The surface covered by this binder is a stretch of helices on the GAT domain of human GGA2 (ADP-ribosylation factor-binding protein GGA2). A phenylalanine and several aliphatic side chains form a nonpolar patch, with an acidic loop on one side and a mix of tyrosines and charged residues on the other. The binder is a 64-residue miniprotein that meets this surface with its second and third helices and the loop between them.

Target sequence: DEEKSKLLTRLLKSNHPEDLQAANRLIKNLVKEEQEKSEKVSKRVSAVEEVRSHVKVLQEMLSMYRRPGQAPPDQEALQVVYERCEKLRPTLFRLASDTTDDDDALAEILQANDLLTQGVLLYKQVME

Starting binder sequence: MSLVEQVYRAVRAGEMDWEEALDAVWEEIEEYGAIDWSARDEEMLHALSRQFIREKLEERRRRR

The predicted pose of the binder on its target:
């Protein structure tokens, strides 16, 4: 990106119309790349938070289901939360597939995937 | 035999690329919305998904 910034500065100082057109194309590409990066980060953060939130709810509902002396949560509501957890799996996979050169992002997705699996396996064990 | 078990066996036998296998499972879910899998199916799917992500992470750390 420093090389692209230096190239842009050079092209903008040129008196040649071809260089100014090249500068314009470079600017459009840089803006597009930054927008794509921001969208990718936003999608990852949103998906990871959805996983954490839904898995927490699922685990809490399942713990109530097993407690003697307490009314269990509605099985239909529990199934809805479970189904939403499962639909987040392909989202996490595609985010990991699209992630390049970002070890922290991949580690976060891996952690979210492990949490999701823990929750859905607990659901299967309780609800058999 | 479930779709998950079919693709898991194919990947382990080297007959299918495992990213392609996971895409097939996800497309089935997105098309029909059916996600009633057994605990065994969940374990197999977890193994494939986890391995994919771990390999990406370990390869990138080695190349830094």
């Amino acid at each position: 990106d420093e090389e692209k910034s230096k190239l842009l500065t050079r092209l903008l100082k040129s008196n040649h119309p071809e260089d100014l057109q090249a500068a314009n194309r470079l600017i459009k590409n840089l803006v597009k790349e930054e927008q794509e990066k921001s969208e990718k980060v936003s999608k990852r953060v949103s998906a990871v938070e959805e996983v954490r939130s839904h898995v927490k709810v699922l685990q809490e509902m399942l713990s109530m289901y097993r407690r003697p002396g307490q009314a269990p949560p509605d099985q239909e509501a529990l199934q809805v939360v479970y189904e939403r957890c499962e639909k987040l799996r392909p989202t996490l996979f595609r985010l990991a597939s699209d992630t390049t050169d970002d070890d922290d992002a991949l580690a976060e997705i891996l952690q979210a995937n492990d949490l999701l699996t823990q929750g859905v396996l607990l659901y299967k064990q309780v609800m058999e | 035999m479930s779709l998950v078990e079919q693709v898991y066996r194919a990947v382990r036998a080297g007959e299918m690329d495992w990213e392609e296998a996971l895409d097939a499972v996800w497309e089935e879910i997105e098309e029909y919305g059916a996600i009633d899998w057994s605990a065994r199916d969940e374990e197999m799917l977890h193994a494939l998904s986890r391995q994919f992500i771990r390999e990406k992470l370990e390869e990138r750390r080695r190349r830094r």

All structures and outcomes here are computed, not measured. Each step makes one or more swaps in the running best, which at first is the starting binder. Swaps are always in the binder, and target residues are identified as such.

Step 1 is I53H, which underperforms the start in silico by a wide margin. In helix 3, I53 rests against target L110 and N113, whereas the histidine variant cannot be placed on the target with confidence. A polar ring probably suits this largely greasy site poorly, and isoleucine stays.

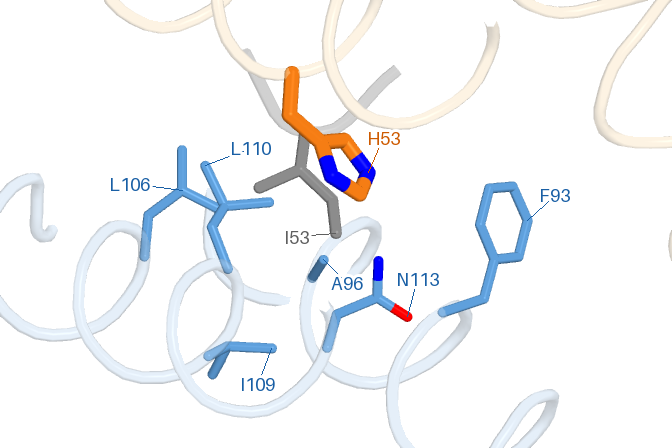
I53H near target F93, A96, L106, I109, L110 and N113, with the old side chain in gray, the new one in orange and the target's residues in blue. The close-ups each come from a single predicted structure, whose polar contacts are dashed; the description keeps to bonds found in a majority of the models.

Step 2, A39L+I53F+R60N, outperforms the start in silico and becomes the running best. F53 keeps the isoleucine's partners and also reaches target A96, L106 and I109. L39 lies against target L121 and Q125, where alanine met target K124, while N60 gives up the arginine's salt bridge to target D101. Broader nonpolar packing plausibly outweighs that loss, though no single swap can take the credit.

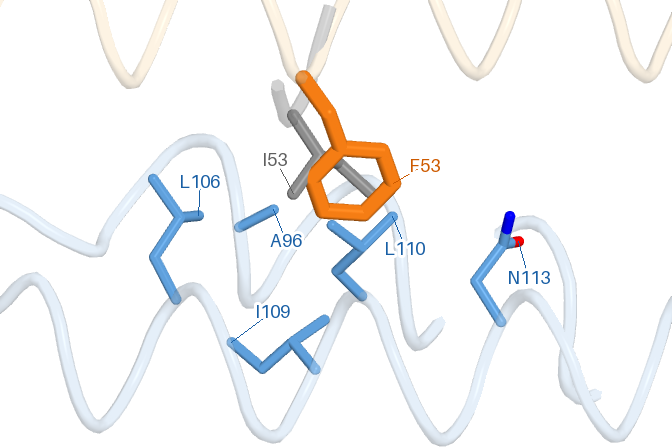
I53F among target A96, L106, I109, L110 and N113.

In step 3, W26V+S38T comes out about level with the running best and is set aside. In helix 2, valine retains the tryptophan's contact with target P90 and F93, and binder I29 picks up target R89, which valine does not reach. Loop position 38 has no lasting contact either way. The big ring appears dispensable.

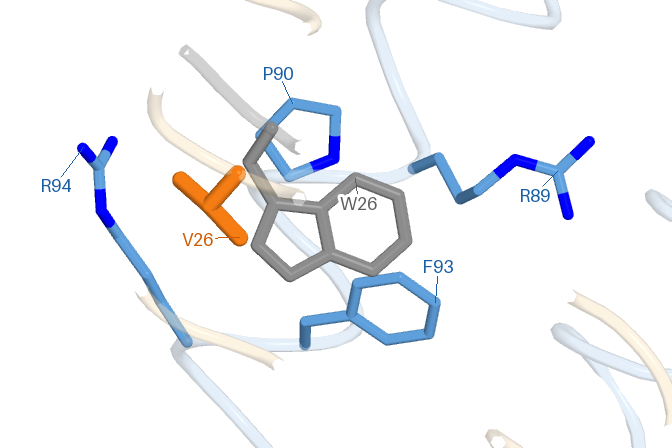
W26V beside target R89, P90, F93 and R94.

Step 4 tries D17S+I35S+E42V, with little computed change, so the running best stands. S35 replaces packing on target Q79, Y82 and Y123 with hydrogen bonds to target Q79 and E83. V42 loses the salt bridge to target R89 but touches target L121, and position 17 stays off the interface. Gains and losses may be cancelling.

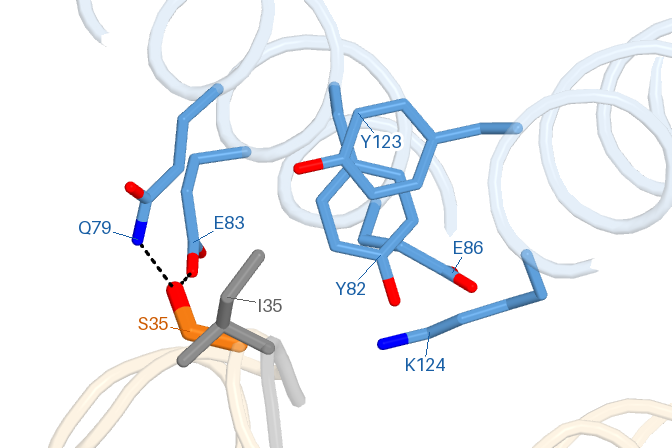
I35S with target Q79, Y82, E83, E86, Y123 and K124.

D23E alone, in step 5, is another near tie and is not kept. The aspartate in helix 2 only grazes target F93, and the longer glutamate, with the same charge, finds no stable partner.

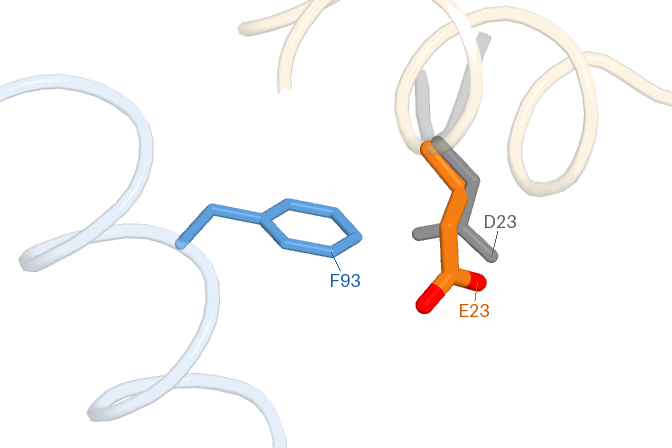
D23E next to target F93.

Step 6 combines D23E+I29K+F52V, which underperforms in silico and is dropped. F52 covers target F93 and A96, while valine holds no contact there. K29 turns packing on target E86 into a salt bridge and E23 meets target F93, but binder A34 loses backbone hydrogen bonds to target Y82 and K124. Either the missing aromatic ring or the disturbed loop could be responsible.

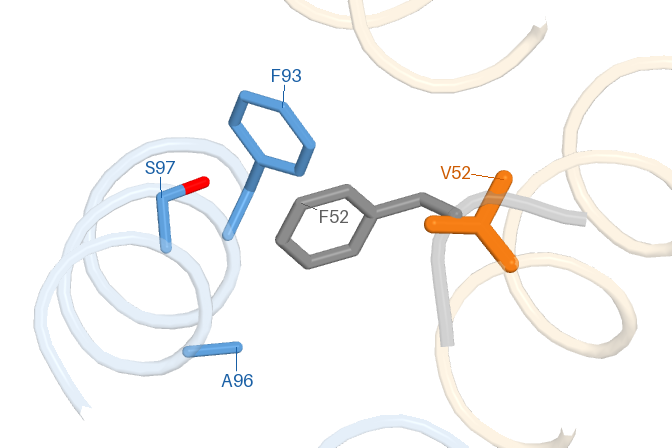
F52V opposite target F93, A96 and S97.

With A34S+I35D+L57F, step 7 roughly matches the running best without replacing it. F57 extends from the leucine's partner, target L106, to target D103 and A107. In the loop, S34 hydrogen-bonds to target Y82 and E86, while D35 sheds the isoleucine's packing and brings a negative charge close to target E83. A gain in one place may mask a cost in the other.

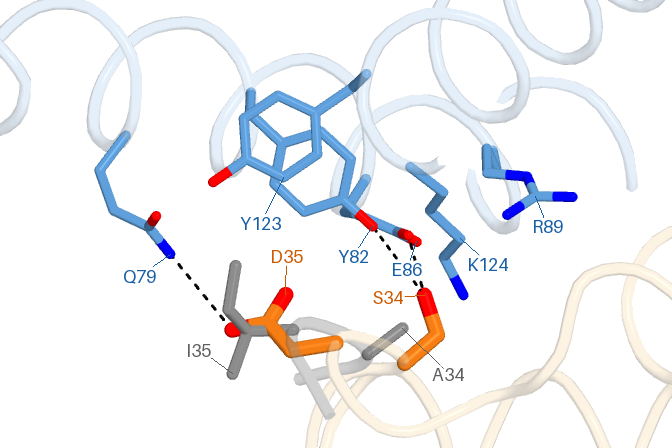
I35D and A34S amid target Q79, Y82, E86, R89, Y123 and K124.

Step 8, D23E+S38T+E43Q, outperforms the running best in silico, and all three swaps carry forward. E23 now leans on target F93, T38 makes no lasting contact, and Q43 skims target L121 just as the glutamate did. These contacts do little to explain the gain, especially as D23E alone was neutral.

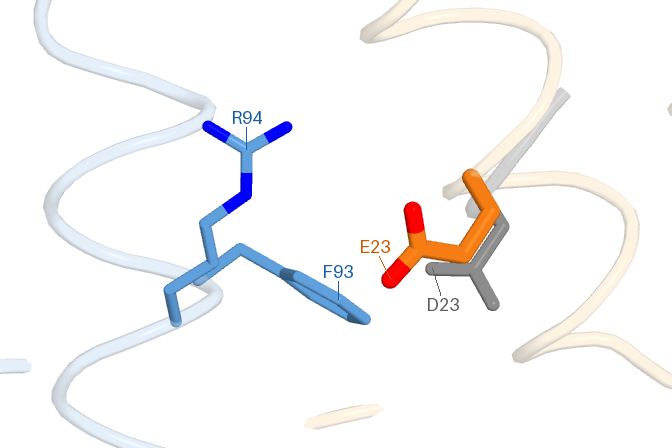
D23E alongside target F93 and R94.

R63Y, in step 9, makes no clear computed difference, and arginine stays. At the end of helix 3, R63 only brushes target T100 and D101, and tyrosine only brushes the latter. So loose a contact probably gives an aromatic ring little to work with.

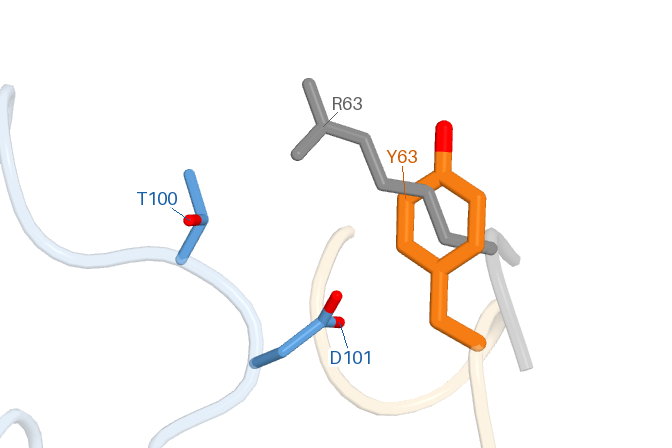
R63Y by target T100 and D101.

Step 10 introduces E30W, which underperforms in silico and is discarded. Both side chains touch target P90, but only glutamate forms a salt bridge with target R94. The likely lesson is that extra bulk at this spot in helix 2 cannot replace a matched pair of charges.

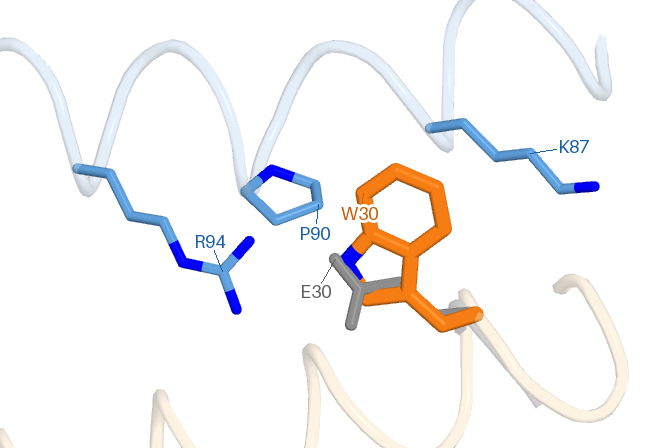
E30W with target K87, P90 and R94.

Step 11 makes L57F on its own, and it outperforms the running best in silico and takes its place. Leucine touches target L106, whereas phenylalanine spreads across target D103, L106, A107 and L110. Here the gain belongs to one swap, probably because the ring covers more of the nonpolar patch. The loop swaps may have hidden that benefit in step 7, although the background also differed.

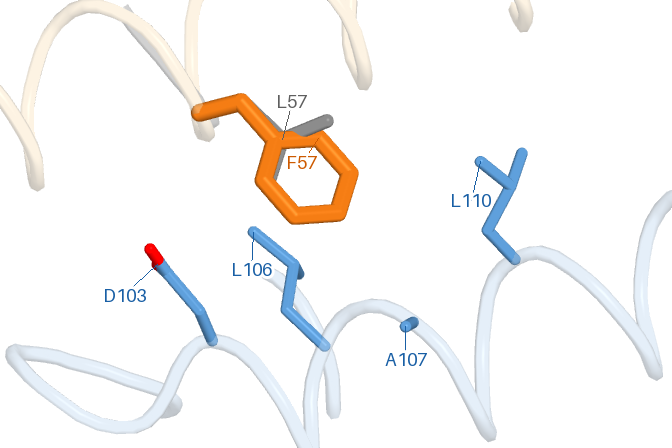
L57F against target D103, L106, A107 and L110.

In step 12, A34S+F57L+N60M underperforms heavily in silico, and none of it is kept. Returning to leucine removes position 57's contact with target L110. M60 exchanges a hydrogen bond to target D103 for packing along the target's acidic loop, and S34 hydrogen-bonds to target E86 as binder I29 loses touch with target E86 and K87. Undoing step 11 likely contributes, but the three effects cannot be separated.

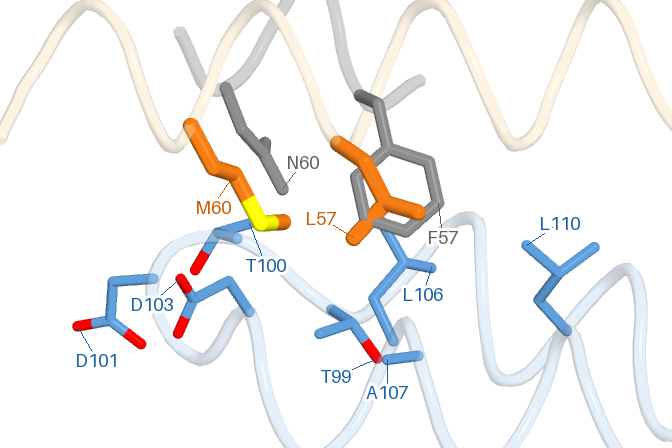
N60M and F57L near target T99, T100, D101, D103, L106, A107 and L110.

Step 13, W26Y+F52W, finishes about even, leaving the running best unchanged. Y26 meets target R89, P90 and F93, and W52 meets target F93, A96 and S97, just as their predecessors do. Both sites seem to tolerate one aromatic ring in place of another.

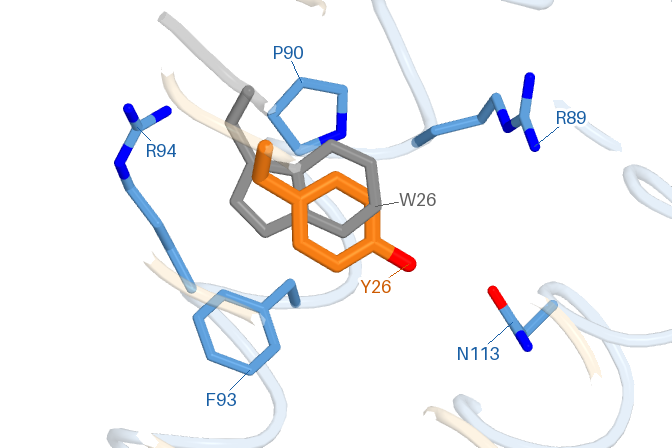
W26Y beside target R89, P90, F93, R94 and N113.

Step 14 brings I35Y+E42N+R50N, which underperforms in silico by a large margin and is dropped. N42 reduces the salt bridge with target R89 to a hydrogen bond and loses packing on target V120 and K124. N50 hardly reaches target D114, the arginine's salt-bridge partner, and Y35 shifts from target Q79 and Y123 toward target E83 and E86. Losing charge pairs and packing together is a plausible cause.

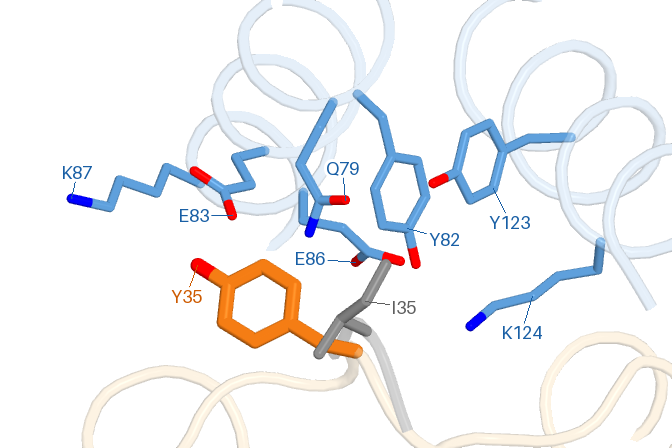
I35Y among target Q79, Y82, E83, E86, K87, Y123 and K124.

E30L+A34K+E42N, in step 15, underperforms the running best in silico and is left behind. L30 still touches target P90 but cannot pair with target R94, echoing step 10. K34 loses the alanine's packing on target E86 and its backbone hydrogen bonds to target Y82 and K124. N42 again holds only a hydrogen bond to target R89. Any of these losses could matter.

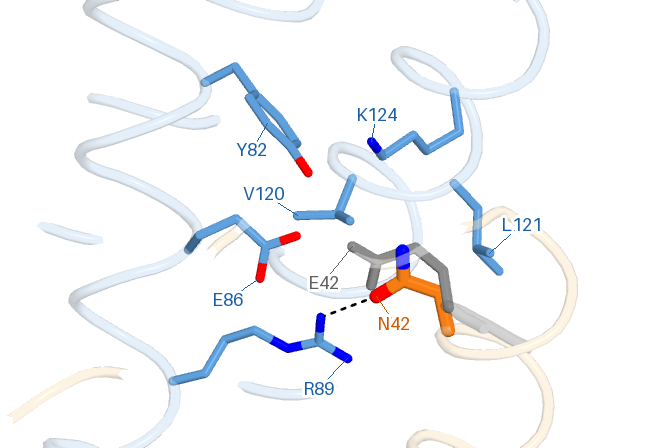
E42N with target Y82, E86, R89, V120, L121 and K124.

Step 16 is W26V+L45V, a pair that outperforms in silico and joins the running best. V26 stays on target P90 and F93 but releases target R89, which V45 touches as the leucine did. Binder I29 now reaches that arginine too, and binder W37 settles against target E86. Smaller side chains may let their neighbours fit more closely. Since W26V gave no gain alongside S38T, the benefit may depend on L45V or on the changed background.

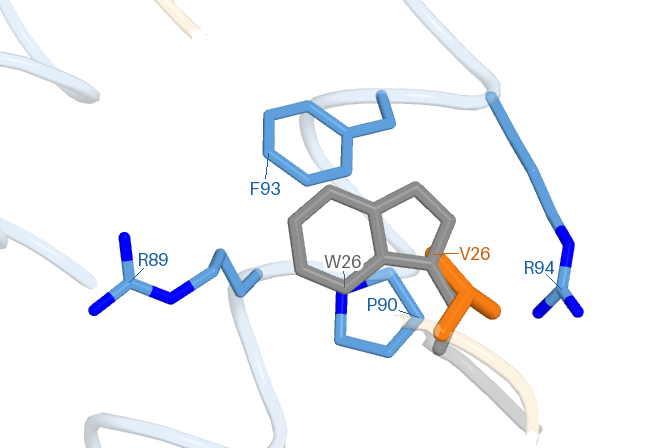
W26V facing target R89, P90, F93 and R94.

In step 17, E42L performs much like the running best and is not adopted. Glutamate pairs with target R89 and hydrogen-bonds to target Y82, but also sits near the like charge of target E86. Leucine gives up both the attraction and the repulsion, and lies against target V120, L121 and K124. This salt bridge looks replaceable when packing remains, which it did not with asparagine.

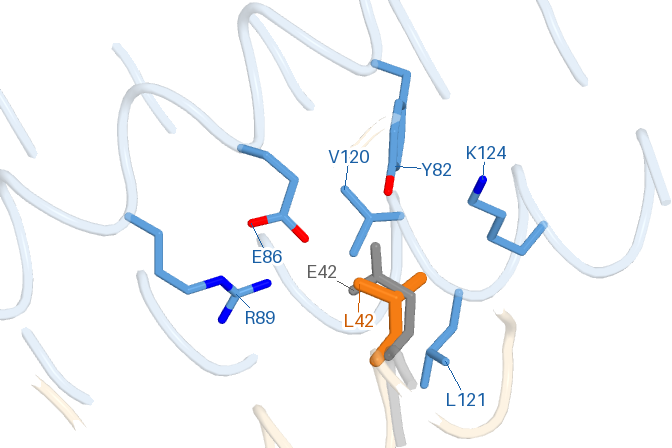
E42L amid target Y82, E86, R89, V120, L121 and K124.

Step 18 tests S49V, which is essentially neutral in silico, so serine remains. S49 touches target F93 and hydrogen-bonds to target N113, while valine simply rests against that asparagine. The hydrogen bond appears to be optional.

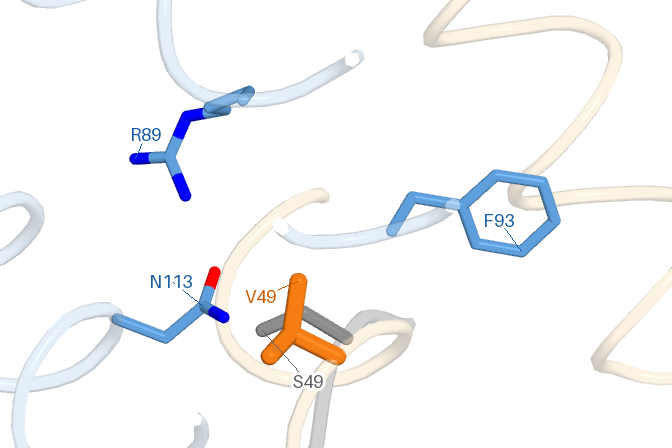
S49V near target R89, F93 and N113.

Step 19, L39W+Q43F+H46L, underperforms sharply in silico and is not kept. W39 has the same partners as the leucine, and F43, like the glutamine, scarcely meets target L121. L46 still touches target T117 but loses the histidine's hydrogen bond to it, and binder W37 slips off target E86. Added nonpolar bulk with no new partners may be a liability, though the contacts only partly explain so large a drop.

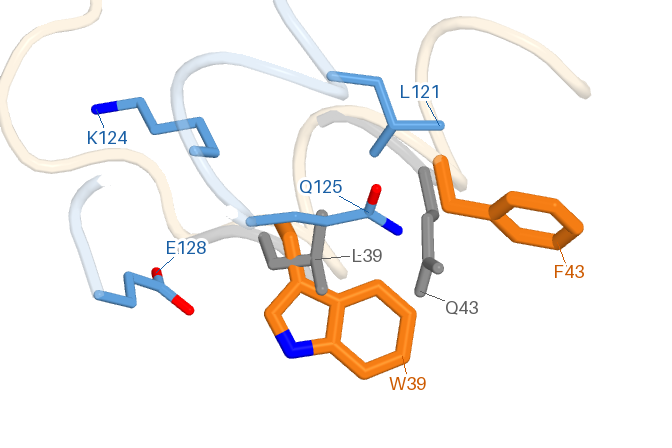
L39W and Q43F beside target L121, K124, Q125 and E128.

The best design overall is the one from step 16, which far outperforms the start in silico. It carries D23E+W26V+S38T+A39L+E43Q+L45V+I53F+L57F+R60N, and its interface is predicted with confidence.

Final binder sequence: MSLVEQVYRAVRAGEMDWEEALEAVVEEIEEYGAIDWTLRDEQMVHALSRQFFREKFEENRRRR

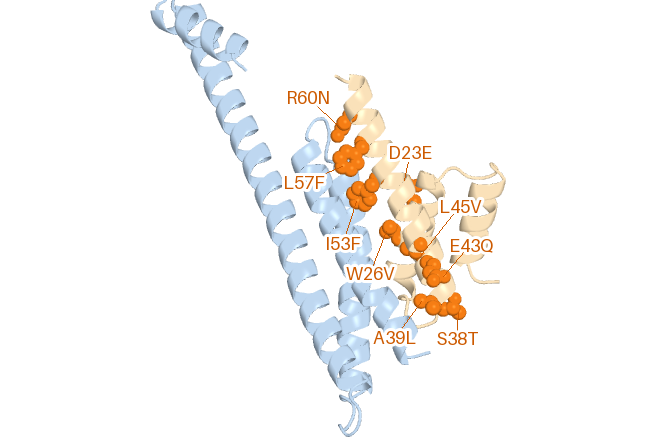
The whole final complex, with the target in pale blue, the binder in pale orange and the side chains that differ from the start as orange spheres.

What does this target want from a binder? Above all, the predictions favor aromatic side chains along helix 3, spread over its nonpolar patch: F53 on target A96, L106, I109 and L110, F57 on target L106 and A107, and phenylalanine or tryptophan at 52 over target F93. Of these, only F57 has a gain shown by a single swap. Near target R89 and P90, compact valines at binder positions 26 and 45 are favored as a pair, and leucine at 39 is enough to cover target L121 and Q125.

Around that core, the predictions favor keeping E30 paired with target R94. With less certainty, since they were changed only in groups, they also favor R50 opposite target D114, H46 on target T117, and a small residue at 34 that lets the loop backbone reach target Y82 and K124. Position 42 accepts glutamate or leucine, both of which lie against target V120 and K124. The things to avoid are histidine at 53 and a nonpolar residue at 30 and, more tentatively, a small side chain at 52, asparagine at 42 and large rings at 39 and 43 that find no new surface to cover.